# Two Helices on a Transposase Domain: A Study in Side-Chain Fit

## The target and its site

The target is a bacterial protein annotated as a transposase IS116/IS110/IS902 C-terminal domain-containing protein. Proteins of this family help mobile DNA elements move.

Target sequence: MLNDIYETACASTALSVAEESAAITMFRLVLAQARHLIRQRKQIEELAHAMFADHDDYQRLCTIPGIGPIHALTILAEAGDLRRFRHHRQFLKFCGLDLATCKSGAVRGRTRLSKYGNARLREALWRTAQVAARQRDNSFRDKLGRYIERDRYDADPRRKAMTALTAKMARAVHTVVKGGAEYRPFFERPVPGGRTSPCQSREDTRVTL

The binder is a 68-residue minibinder that lays two helices against the target. The first template has this sequence.

Starting binder sequence: DASAEQKIIKRFVREVDKNRKLDAKFRAEMSRAGGEVQKELQEASDEAMKDAMEKLEELRKELKAIRS

Computed backbone of the complex, before any changes:
């Protein structure tokens, strides 16, 4: 496909115009398909938003970078009541994402059940972490950058980074639902003196973007 | 009831997942197809999406009934 186009361009300058025209036509078809898929996705997302506007856990999950309506519903569908996990580490074990702690902890049996029964949950967390890492000004992107820089000689540094980001997403999901609070951006910190919301201080509001 | 709402969430997600898998098959076939077959595949994808949206709208009606 791309190799065929490249070889044709190298073989003849007189045919380069025709090859560029065919490449432009293929590119336009790909764009049209992408636009159509995006349009379809928007229809489903708008319906999900309309149906679950008053669902507290759904709304809180949607504040996390990378989590849209469909992934929020997927997490709720597969995880059930996230409040049953007293500590985020228990939720990570349920997802099959806490291998080091699981190997040293007392909950190994639960980790095995969660891993086999929750492939959709793990995939949703992975996809949302991937999306979050592509967005600007969030801790998921910063974490990805640090992992790639640290492990640049590793054969597959992106996979290791993505595993860590997926675990970070699982922790964020549990924290937001259990704490009953919206996601706080990485760059915002609690105001000293017991307030958790940055909007109570002029200094905190100046820190946000 | 919370249990009934949870079942609707699960059914919603399952219908979306079914539609995504079917559309992925149509997109894969479209990349190999000629012009008239591409048109037929696009029409099949649009029909599948219409059917999915009808099922999701039925879930919306069920959710409203639970909340009323």
């Amino acid at each position: 496909m791309l190799n065929d186009i490249y070889e044709t361009a190298c073989a003849s300058t007189a045919l380069s115009v025709a090859e560029e025209s065919a490449a432009i036509t293929m590119f336009r078809l790909v764009l049209a398909q992408a636009r159509h898929l995006i349009r379809q996705r928007k229809q489903i997302e708008e319906l999900a938003h309309a149906m679950f506007a008053d669902h507290d856990d759904y709304q809180r999950l949607c504040t996390i970078p990378g989590i849209g309506p469909i992934h929020a519903l997927t997490i709720l569908a597969e995880a059930g009541d996230l409040r049953r996990f007293r500590h985020h580490r228990q939720f990570l074990k349920f997802c099959g994402l806490d291998l080091a702690t699981c190997k040293s902890g007392a909950v190994r049996g639960r980790t095995r059940l969660s891993k086999y029964g929750n492939a959709r949950l793990r995939e949703a967390l992975w996809r949302t972490a991937q999306v979050a890492a592509r967005q600007r000004d969030n801790s998921f992107r910063d974490k990805l950058g640090r992992y790639i820089e640290r492990d640049r000689y590793d054969a597959d540094p992106r996979r290791k980074a993505m595993t860590a980001l997926t675990a970070k997403m699982a922790r964020a999901v549990h924290t937001v639902v259990k704490g009953g609070a919206e996601y706080r951006p990485f760059f915002e910190r609690p105001v000293p003196g017991g307030r958790t919301s940055p909007c109570q201080s002029r200094e905190d509001t100046r820190v946000t973007l | 009831d919370a249990s009934a709402e949870q079942k609707i969430i699960k059914r919603f997600v399952r219908e979306v997942d079914k539609n995504r898998k079917l559309d992925a098959k149509f997109r894969a076939e479209m990349s190999r197809a000629g012009g008239e077959v591409q048109k037929e595949l696009q029409e099949a994808s649009d029909e599948a999406m219409k059917d999915a949206m009808e099922k999701l709208e039925e879930l919306r009606k069920e959710l409203k009934a639970i909340r009323s």

No laboratory measurements inform this account: the structures and the binding outcomes alike are computed, and whether any design really binds is unknown.

The site is mostly helical. Its floor is greasy, built from the target's Ile44, Leu47, Ala48, Met51 and Phe52 on one side and Ile70, Leu73 and Ala77 on the other. Around it lie polar residues, including Gln33, His36, Gln40 and Gln43, and the charged Arg41, Glu78 and Arg120. Binder helix 1 sets Ile9, Phe12 and Val13 on the floor. Helix 2 adds Met49, Met53, Leu56 and Leu63, with Asp46 and Gln42 hydrogen-bonded to His36.

## Helix 2 at Met51 and Leu47, helix 1 at Ala77

Round 1 makes three changes together: R14K, L59E and R67W. The combination is predicted to weaken binding severely, and the template stays. In the template, binder Arg14 sits near the target's Arg120, Leu59 grazes Met51, and the Arg67 side chain hydrogen-bonds to the backbone of Met51. The variant has no reliable modelled placement, so its new contacts cannot be read. Glu59 brings charge towards a greasy neighbor, a plausible problem, but the blame cannot be divided.

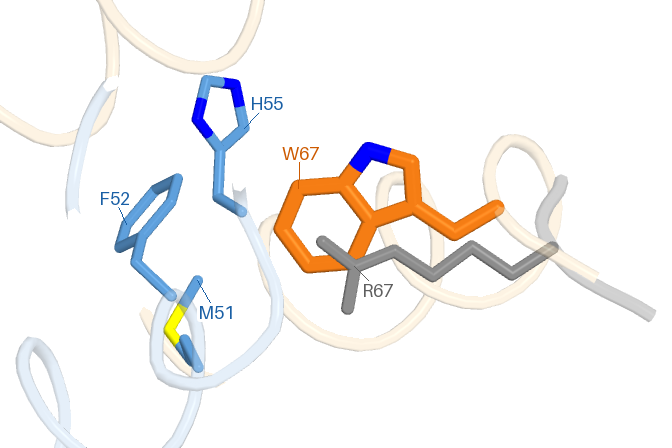
Binder change R67W near target Met51, Phe52 and His55, with the old side chain gray, the new one orange and the target residues blue. Here and below, any dashes link polar atoms that lie close in one sampled model; some don't hold up in repeat predictions, and the text doesn't count them.

Round 2 tests L56Q alone. Predicted affinity for the target: much worse, so the template is kept. Leu56, midway along helix 2, rests on the target's Ile44 and Leu47. The model cannot place the Gln56 variant with confidence. The likely reason is polarity: an amide gains little from two aliphatic neighbors and pays to leave water.

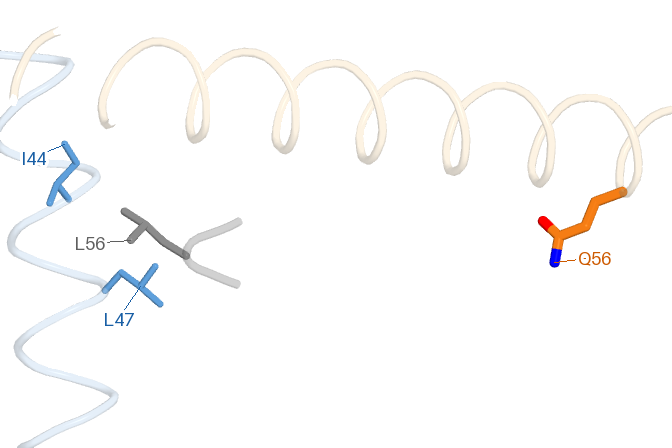
Binder change L56Q beside target Ile44 and Leu47, with the variant laid onto the earlier design's pose.

Round 3 combines K10Y, R20N and E57F. The variant looks like a far worse binder than the template by prediction, and is set aside. Lys10 lies against the target's Ala77, Arg20 brushes Ile70, and Glu57 lies along Leu47. No dependable pose emerges for the trio. Two of the changes add bulky aromatic rings, which may crowd the surface, but nothing here separates them from the loss of Arg20.

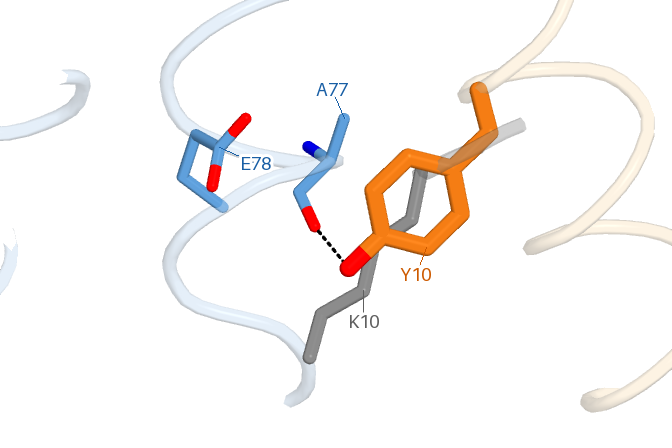
Binder change K10Y near target Ala77 and Glu78.

## Helix 1 from Met51 to Ala77

Round 4 makes one small change, I8V. Per the model, it probably lowers affinity for the target, and the template is retained. Ile8 only grazes the target's Met51, and so does Val8. Binder Ser45 even picks up a hydrogen bond to Gln40. The contacts therefore do not explain the decline.

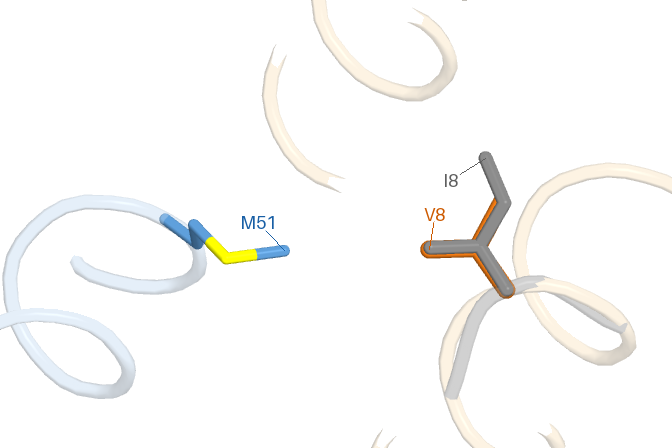
Binder change I8V beside target Met51.

Round 5 joins Q6F, I9L and R27S. For the modelled complex, this is a strongly affinity-reducing set, and the template is unchanged. The Gln6 side chain hydrogen-bonds to the backbone of the target's Leu76 and Ala77; Ile9, one turn on, fills space among Phe52, Leu73 and Ala77; Arg27 skims Gln33, His36, Leu37 and Gln40. The variant's pose is not trustworthy. Phe6 cannot make its predecessor's side-chain hydrogen bond, a likely cost, though the three effects remain tangled.

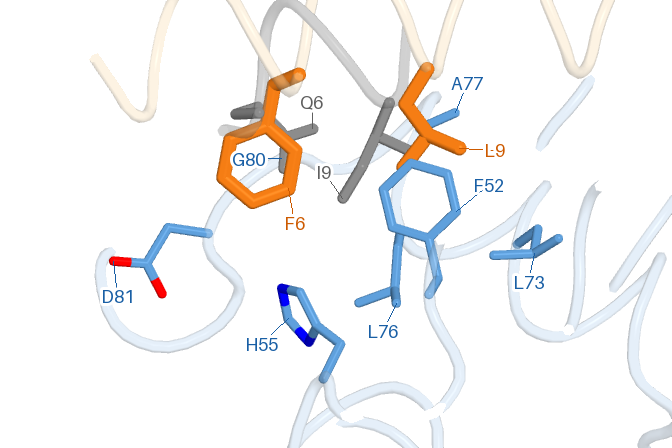
Binder changes Q6F and I9L near target Phe52, His55, Leu73, Leu76, Ala77, Gly80 and Asp81.

## The floor and the His36 rim

Round 6 tries E57M. It is predicted to have essentially no effect on binding, and the template is not replaced. Glu57 lies along the target's Leu47, while Met57 touches it only lightly. A greasier side chain might be expected to suit leucine, but it gains no contact here, which fits the flat result.

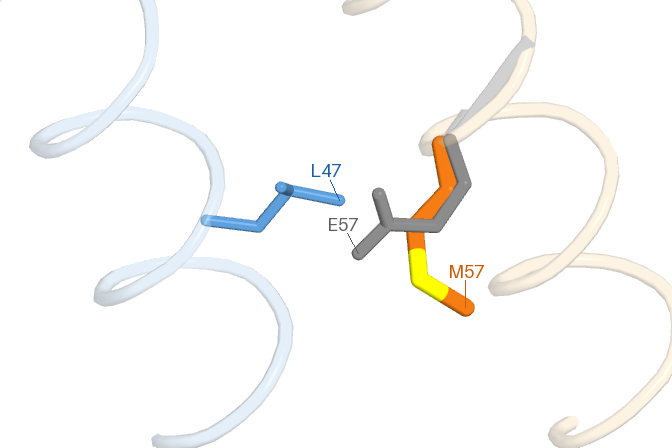
Binder change E57M beside target Leu47.

Round 7 tests F12E. Predicted affinity for the target: sharply worse, so the template holds. Phe12 is the most deeply engaged residue of helix 1, touching Ile44, Leu47, Ala48, Met51 and Leu73. With Glu12, no credible pose is found. The inference is simple: a negative charge replaces a ring among greasy residues, with no positive partner noted there.

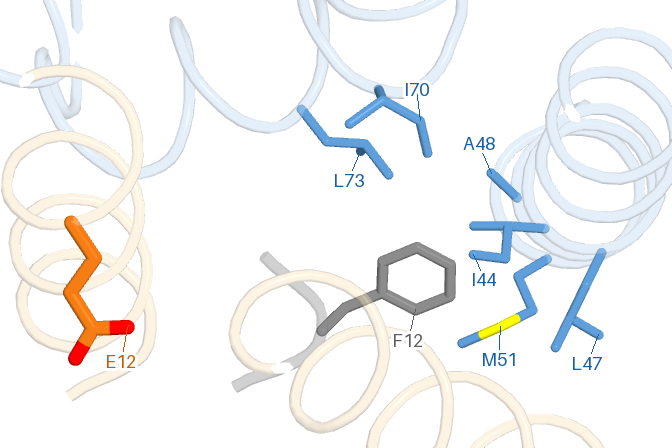
Binder change F12E among target Ile44, Leu47, Ala48, Met51, Ile70 and Leu73, with the variant laid onto the earlier design's pose.

Round 8 turns to the rim with D46S. The variant looks like a worse binder than the template by prediction, and is not adopted. Asp46, near the start of helix 2, hydrogen-bonds to the target's His36. Ser46 merely grazes that histidine, and neighboring Gln42 loses its own bond to it. Serine's shorter side chain probably reaches less well.

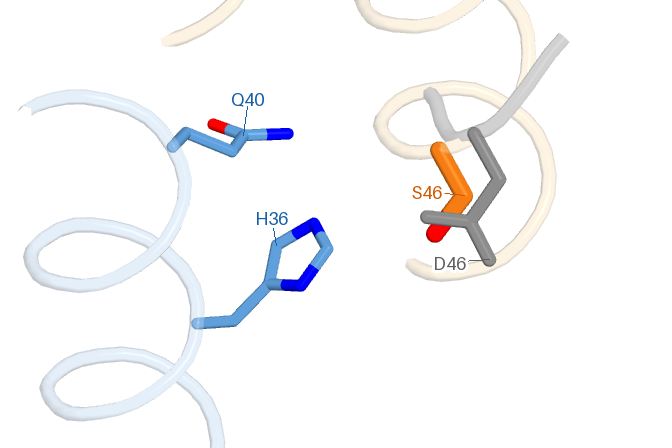
Binder change D46S near target His36 and Gln40.

Round 9 tests D46N at the same position. Per the model, it probably does not alter affinity for the target, and Asp46 remains in the template. Asn46 keeps the hydrogen bond to His36. Asparagine is nearly the same size as aspartate but uncharged, so reach and hydrogen bonding seem to matter more here than the negative charge.

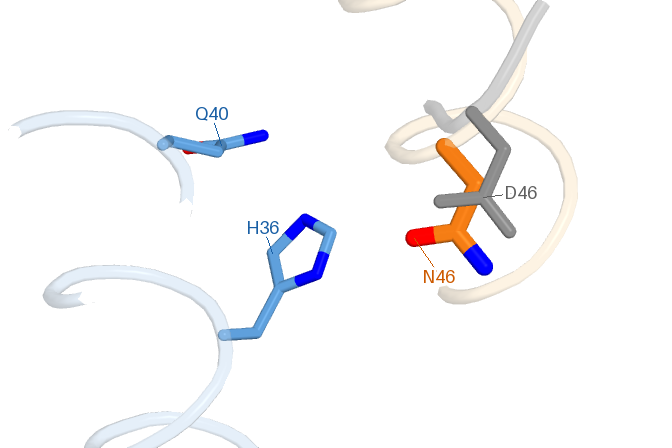
Binder change D46N near target His36 and Gln40.

## From Arg120 to the Gln40 rim

Round 10 tries R14A. In the modelled complex it is an affinity-neutral change, and the template keeps Arg14. That arginine sits near the target's Arg120, like charge facing like. Ala14 removes the repulsion but makes no lasting contact of its own. The mismatch is probably too weak, or too exposed to water, to cost much.

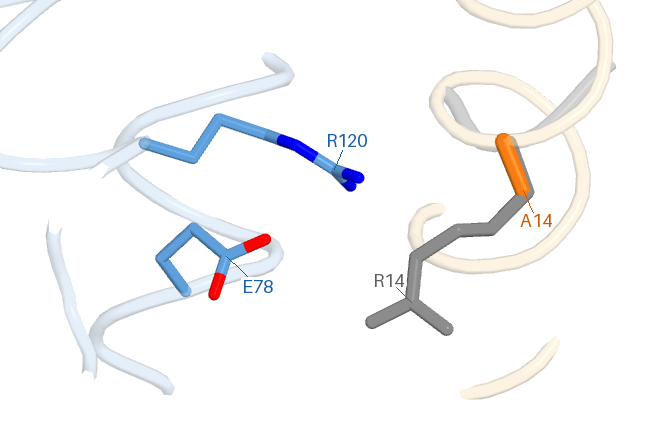
Binder change R14A near target Glu78 and Arg120.

Round 11 tests M49F. It is predicted to improve binding, and F49 enters the template. Met49 and Phe49 both lie against the target's Gln40, Gln43 and Ile44. Around them, Asp46 gains a hydrogen bond to Gln40 while Gln42 loses its bond to His36. A flat aromatic ring may cover this mixed patch better than a flexible thioether, though the list of direct neighbors is unchanged.

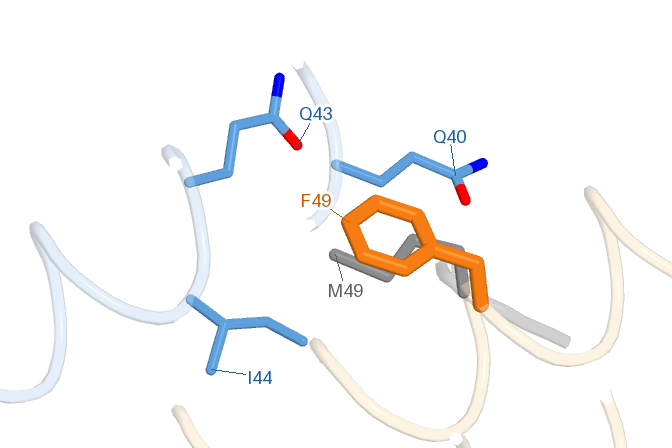
Binder change M49F beside target Gln40, Gln43 and Ile44.

Round 12 combines D17R, S31A and S45Q. Predicted affinity for the target: improved, and all three changes join the template. Asp17 only skims Arg120; Arg17 forms a salt bridge with the target's Glu78 and also lies along Arg120, despite their like charges. Gln45 hydrogen-bonds to Gln40, where Ser45 had no steady contact. Residue 31 touches nothing before or after. Nearby, Arg20 now lies on Arg41 and Asp23 on Leu37, while Val16 leaves Ile44. The new salt bridge is a reasonable source of the gain, but the round does not isolate it.

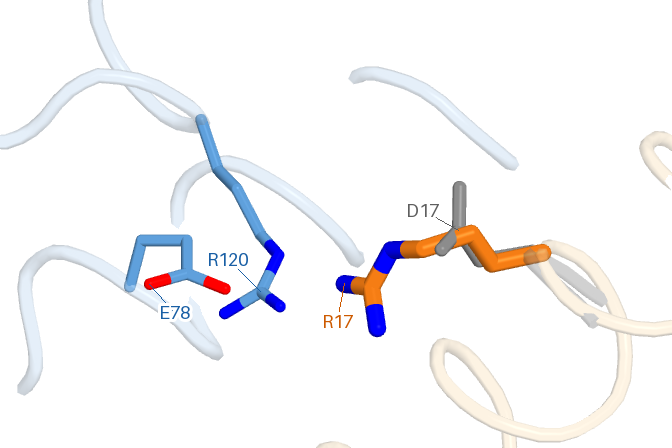
Binder change D17R near target Glu78 and Arg120.

## Both helices over the floor

Round 13 makes I9T, Q45M and R60K together. The variant looks like a far worse binder than the template by prediction, and is dropped. Thr9 keeps Leu73 and Ala77 but loses Phe52; Met45 loses the hydrogen bond to Gln40; Lys60 keeps Met51 but loses Leu47. Contacts elsewhere slip too, including one of Gln6's backbone hydrogen bonds and Arg17's contact with Arg120. Smaller, more polar Thr9 probably fills the greasy pocket less well, but the damage is shared.

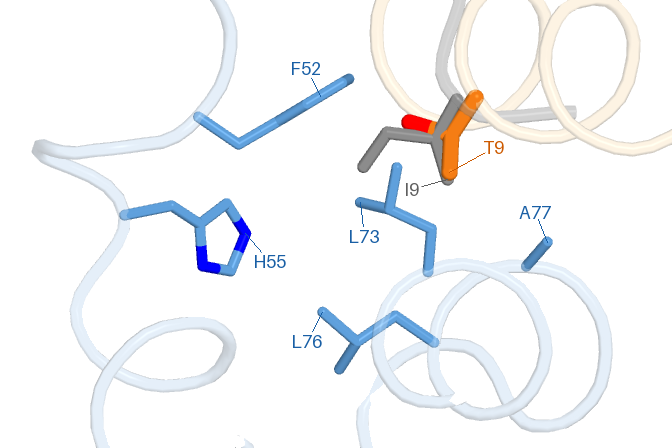
Binder change I9T near target Phe52, His55, Leu73, Leu76 and Ala77.

Round 14 combines E5F, L56H and L63F. Per the model, the set probably lowers affinity for the target by a large margin, and the template stands. Glu5 grazes Phe52 and His55, Leu56 covers Ile44 and Leu47, and Leu63 covers Met51 and Phe52. The variant has no pose worth interpreting. His56 again puts a polar group against aliphatic residues, as Gln56 did, so it is a suspect, not a proven cause.

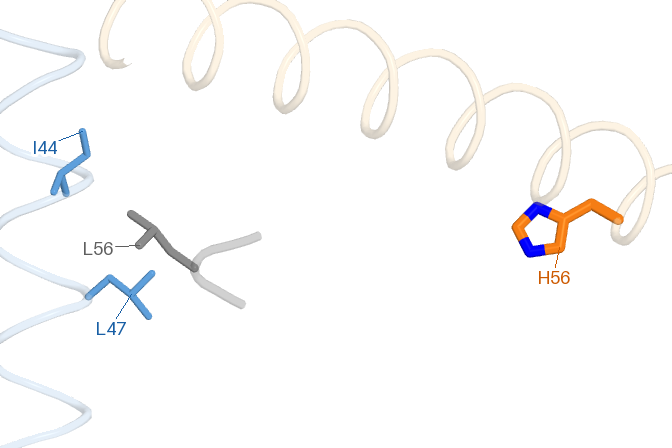
Binder change L56H beside target Ile44 and Leu47, with the variant laid onto the earlier design's pose.

## The Met51 edge, the Gln33 rim and Ile70

Round 15 tests R67Q. In the modelled complex it is an affinity-neutral change, and Arg67 stays in the template. Arg67 hydrogen-bonds to the backbone of Met51 near the binder's end; Gln67 makes no steady contact. That bond, probably exposed to competing water, seems to contribute little.

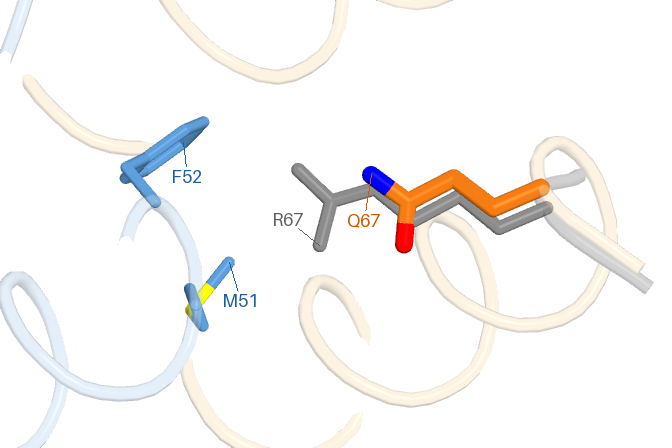
Binder change R67Q near target Met51 and Phe52.

Round 16 tries Q42M. It is predicted to have no real effect on binding, and the template is unchanged. Gln42 now only brushes Gln33 and His36, and Met42 brushes Leu29 instead. One light contact replaces another, which fits the result.

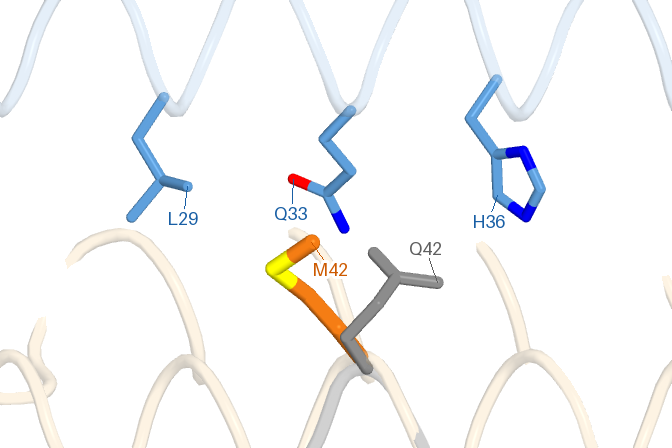
Binder change Q42M near target Leu29, Gln33 and His36.

Round 17 tests N19Q. Predicted affinity for the target: maintained, with Asn19 kept in the template. Asn19 grazes Ile44, and Gln19 has no steady contact. Arg20 also leaves Arg41, and Asp23 leaves Leu37. These contacts are probably worth little, since losing them costs nothing noticeable.

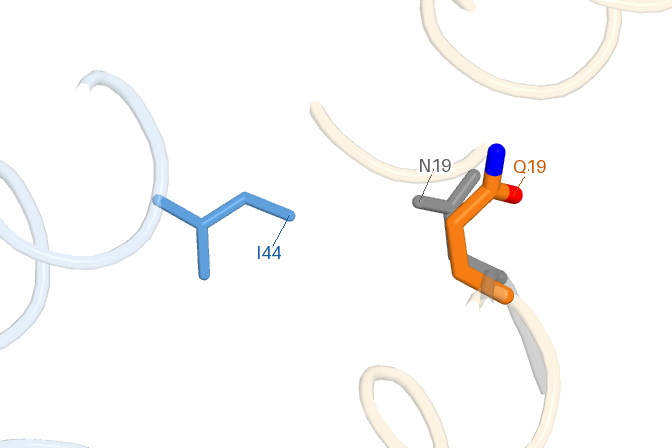
Binder change N19Q beside target Ile44.

Round 18 tests V16P. The variant looks like a far worse binder than the template by prediction, and is rejected. Val16 rests on the target's Ile70 from the middle of helix 1. No reliable pose is found for Pro16. Proline lacks the backbone hydrogen that helices use for their internal bonding, so it probably disturbs the helix itself as well as the local contact.

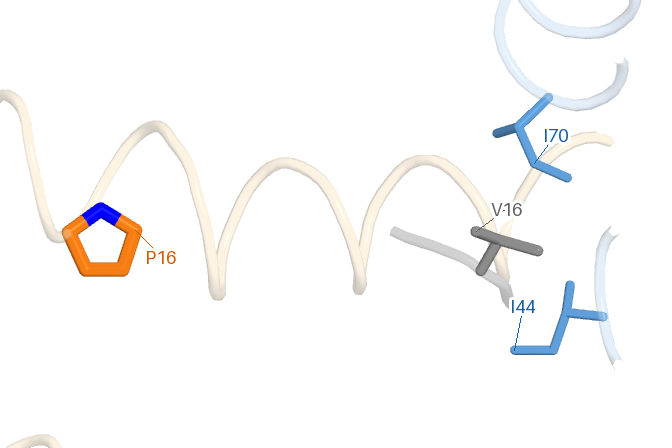
Binder change V16P near target Ile44 and Ile70, with the variant laid onto the earlier design's pose.

The best design is therefore the template from round 12, carrying M49F, D17R, S31A and S45Q. It is predicted to bind far better than the starting design.

Final binder sequence: DASAEQKIIKRFVREVRKNRKLDAKFRAEMARAGGEVQKELQEAQDEAFKDAMEKLEELRKELKAIRS

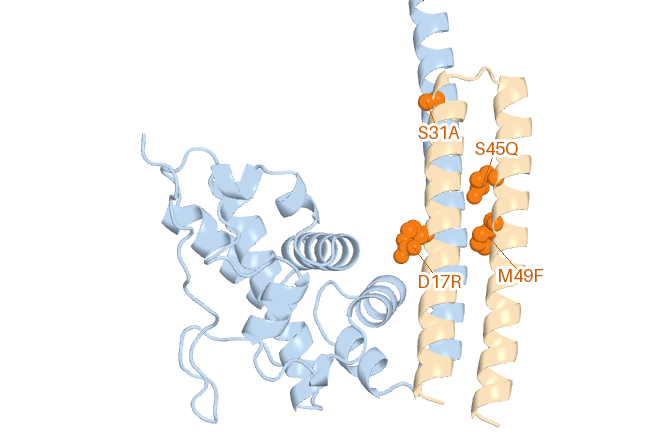
The whole final complex, with the target pale blue, the binder pale orange and the side chains that differ from the start shown as orange spheres.

## What this target wants from a binder

The predictions favor two helices with a continuous greasy face. On helix 1, Phe12 carries the center, and a charge there is heavily penalized. Ile9 and Val13 extend that face; replacements at 9 appear only in losing combinations, so its need for isoleucine is likely but not isolated. Ile8 is favored over valine for reasons the contacts do not show. Position 16 should not be proline.

On helix 2, Leu56 should stay aliphatic: glutamine fails alone, and histidine fails in company. An aromatic Phe49 is favored over methionine against Gln40, Gln43 and Ile44. Leu63 also covers the floor, but its one replacement came in a mixed set.

At the rim, position 46 wants a side chain that can reach His36 and hydrogen-bond to it: aspartate and asparagine serve equally, serine less well. Arg17, facing Glu78, and Gln45, facing Gln40, are promising polar partners, though their benefit was seen only jointly. Positions 14, 19, 42, 57 and 67 each tolerate the single change tried on its own, which makes them reasonable places to adjust other properties. What to avoid is polarity or charge pressed into the greasy floor, and anything that breaks a helix.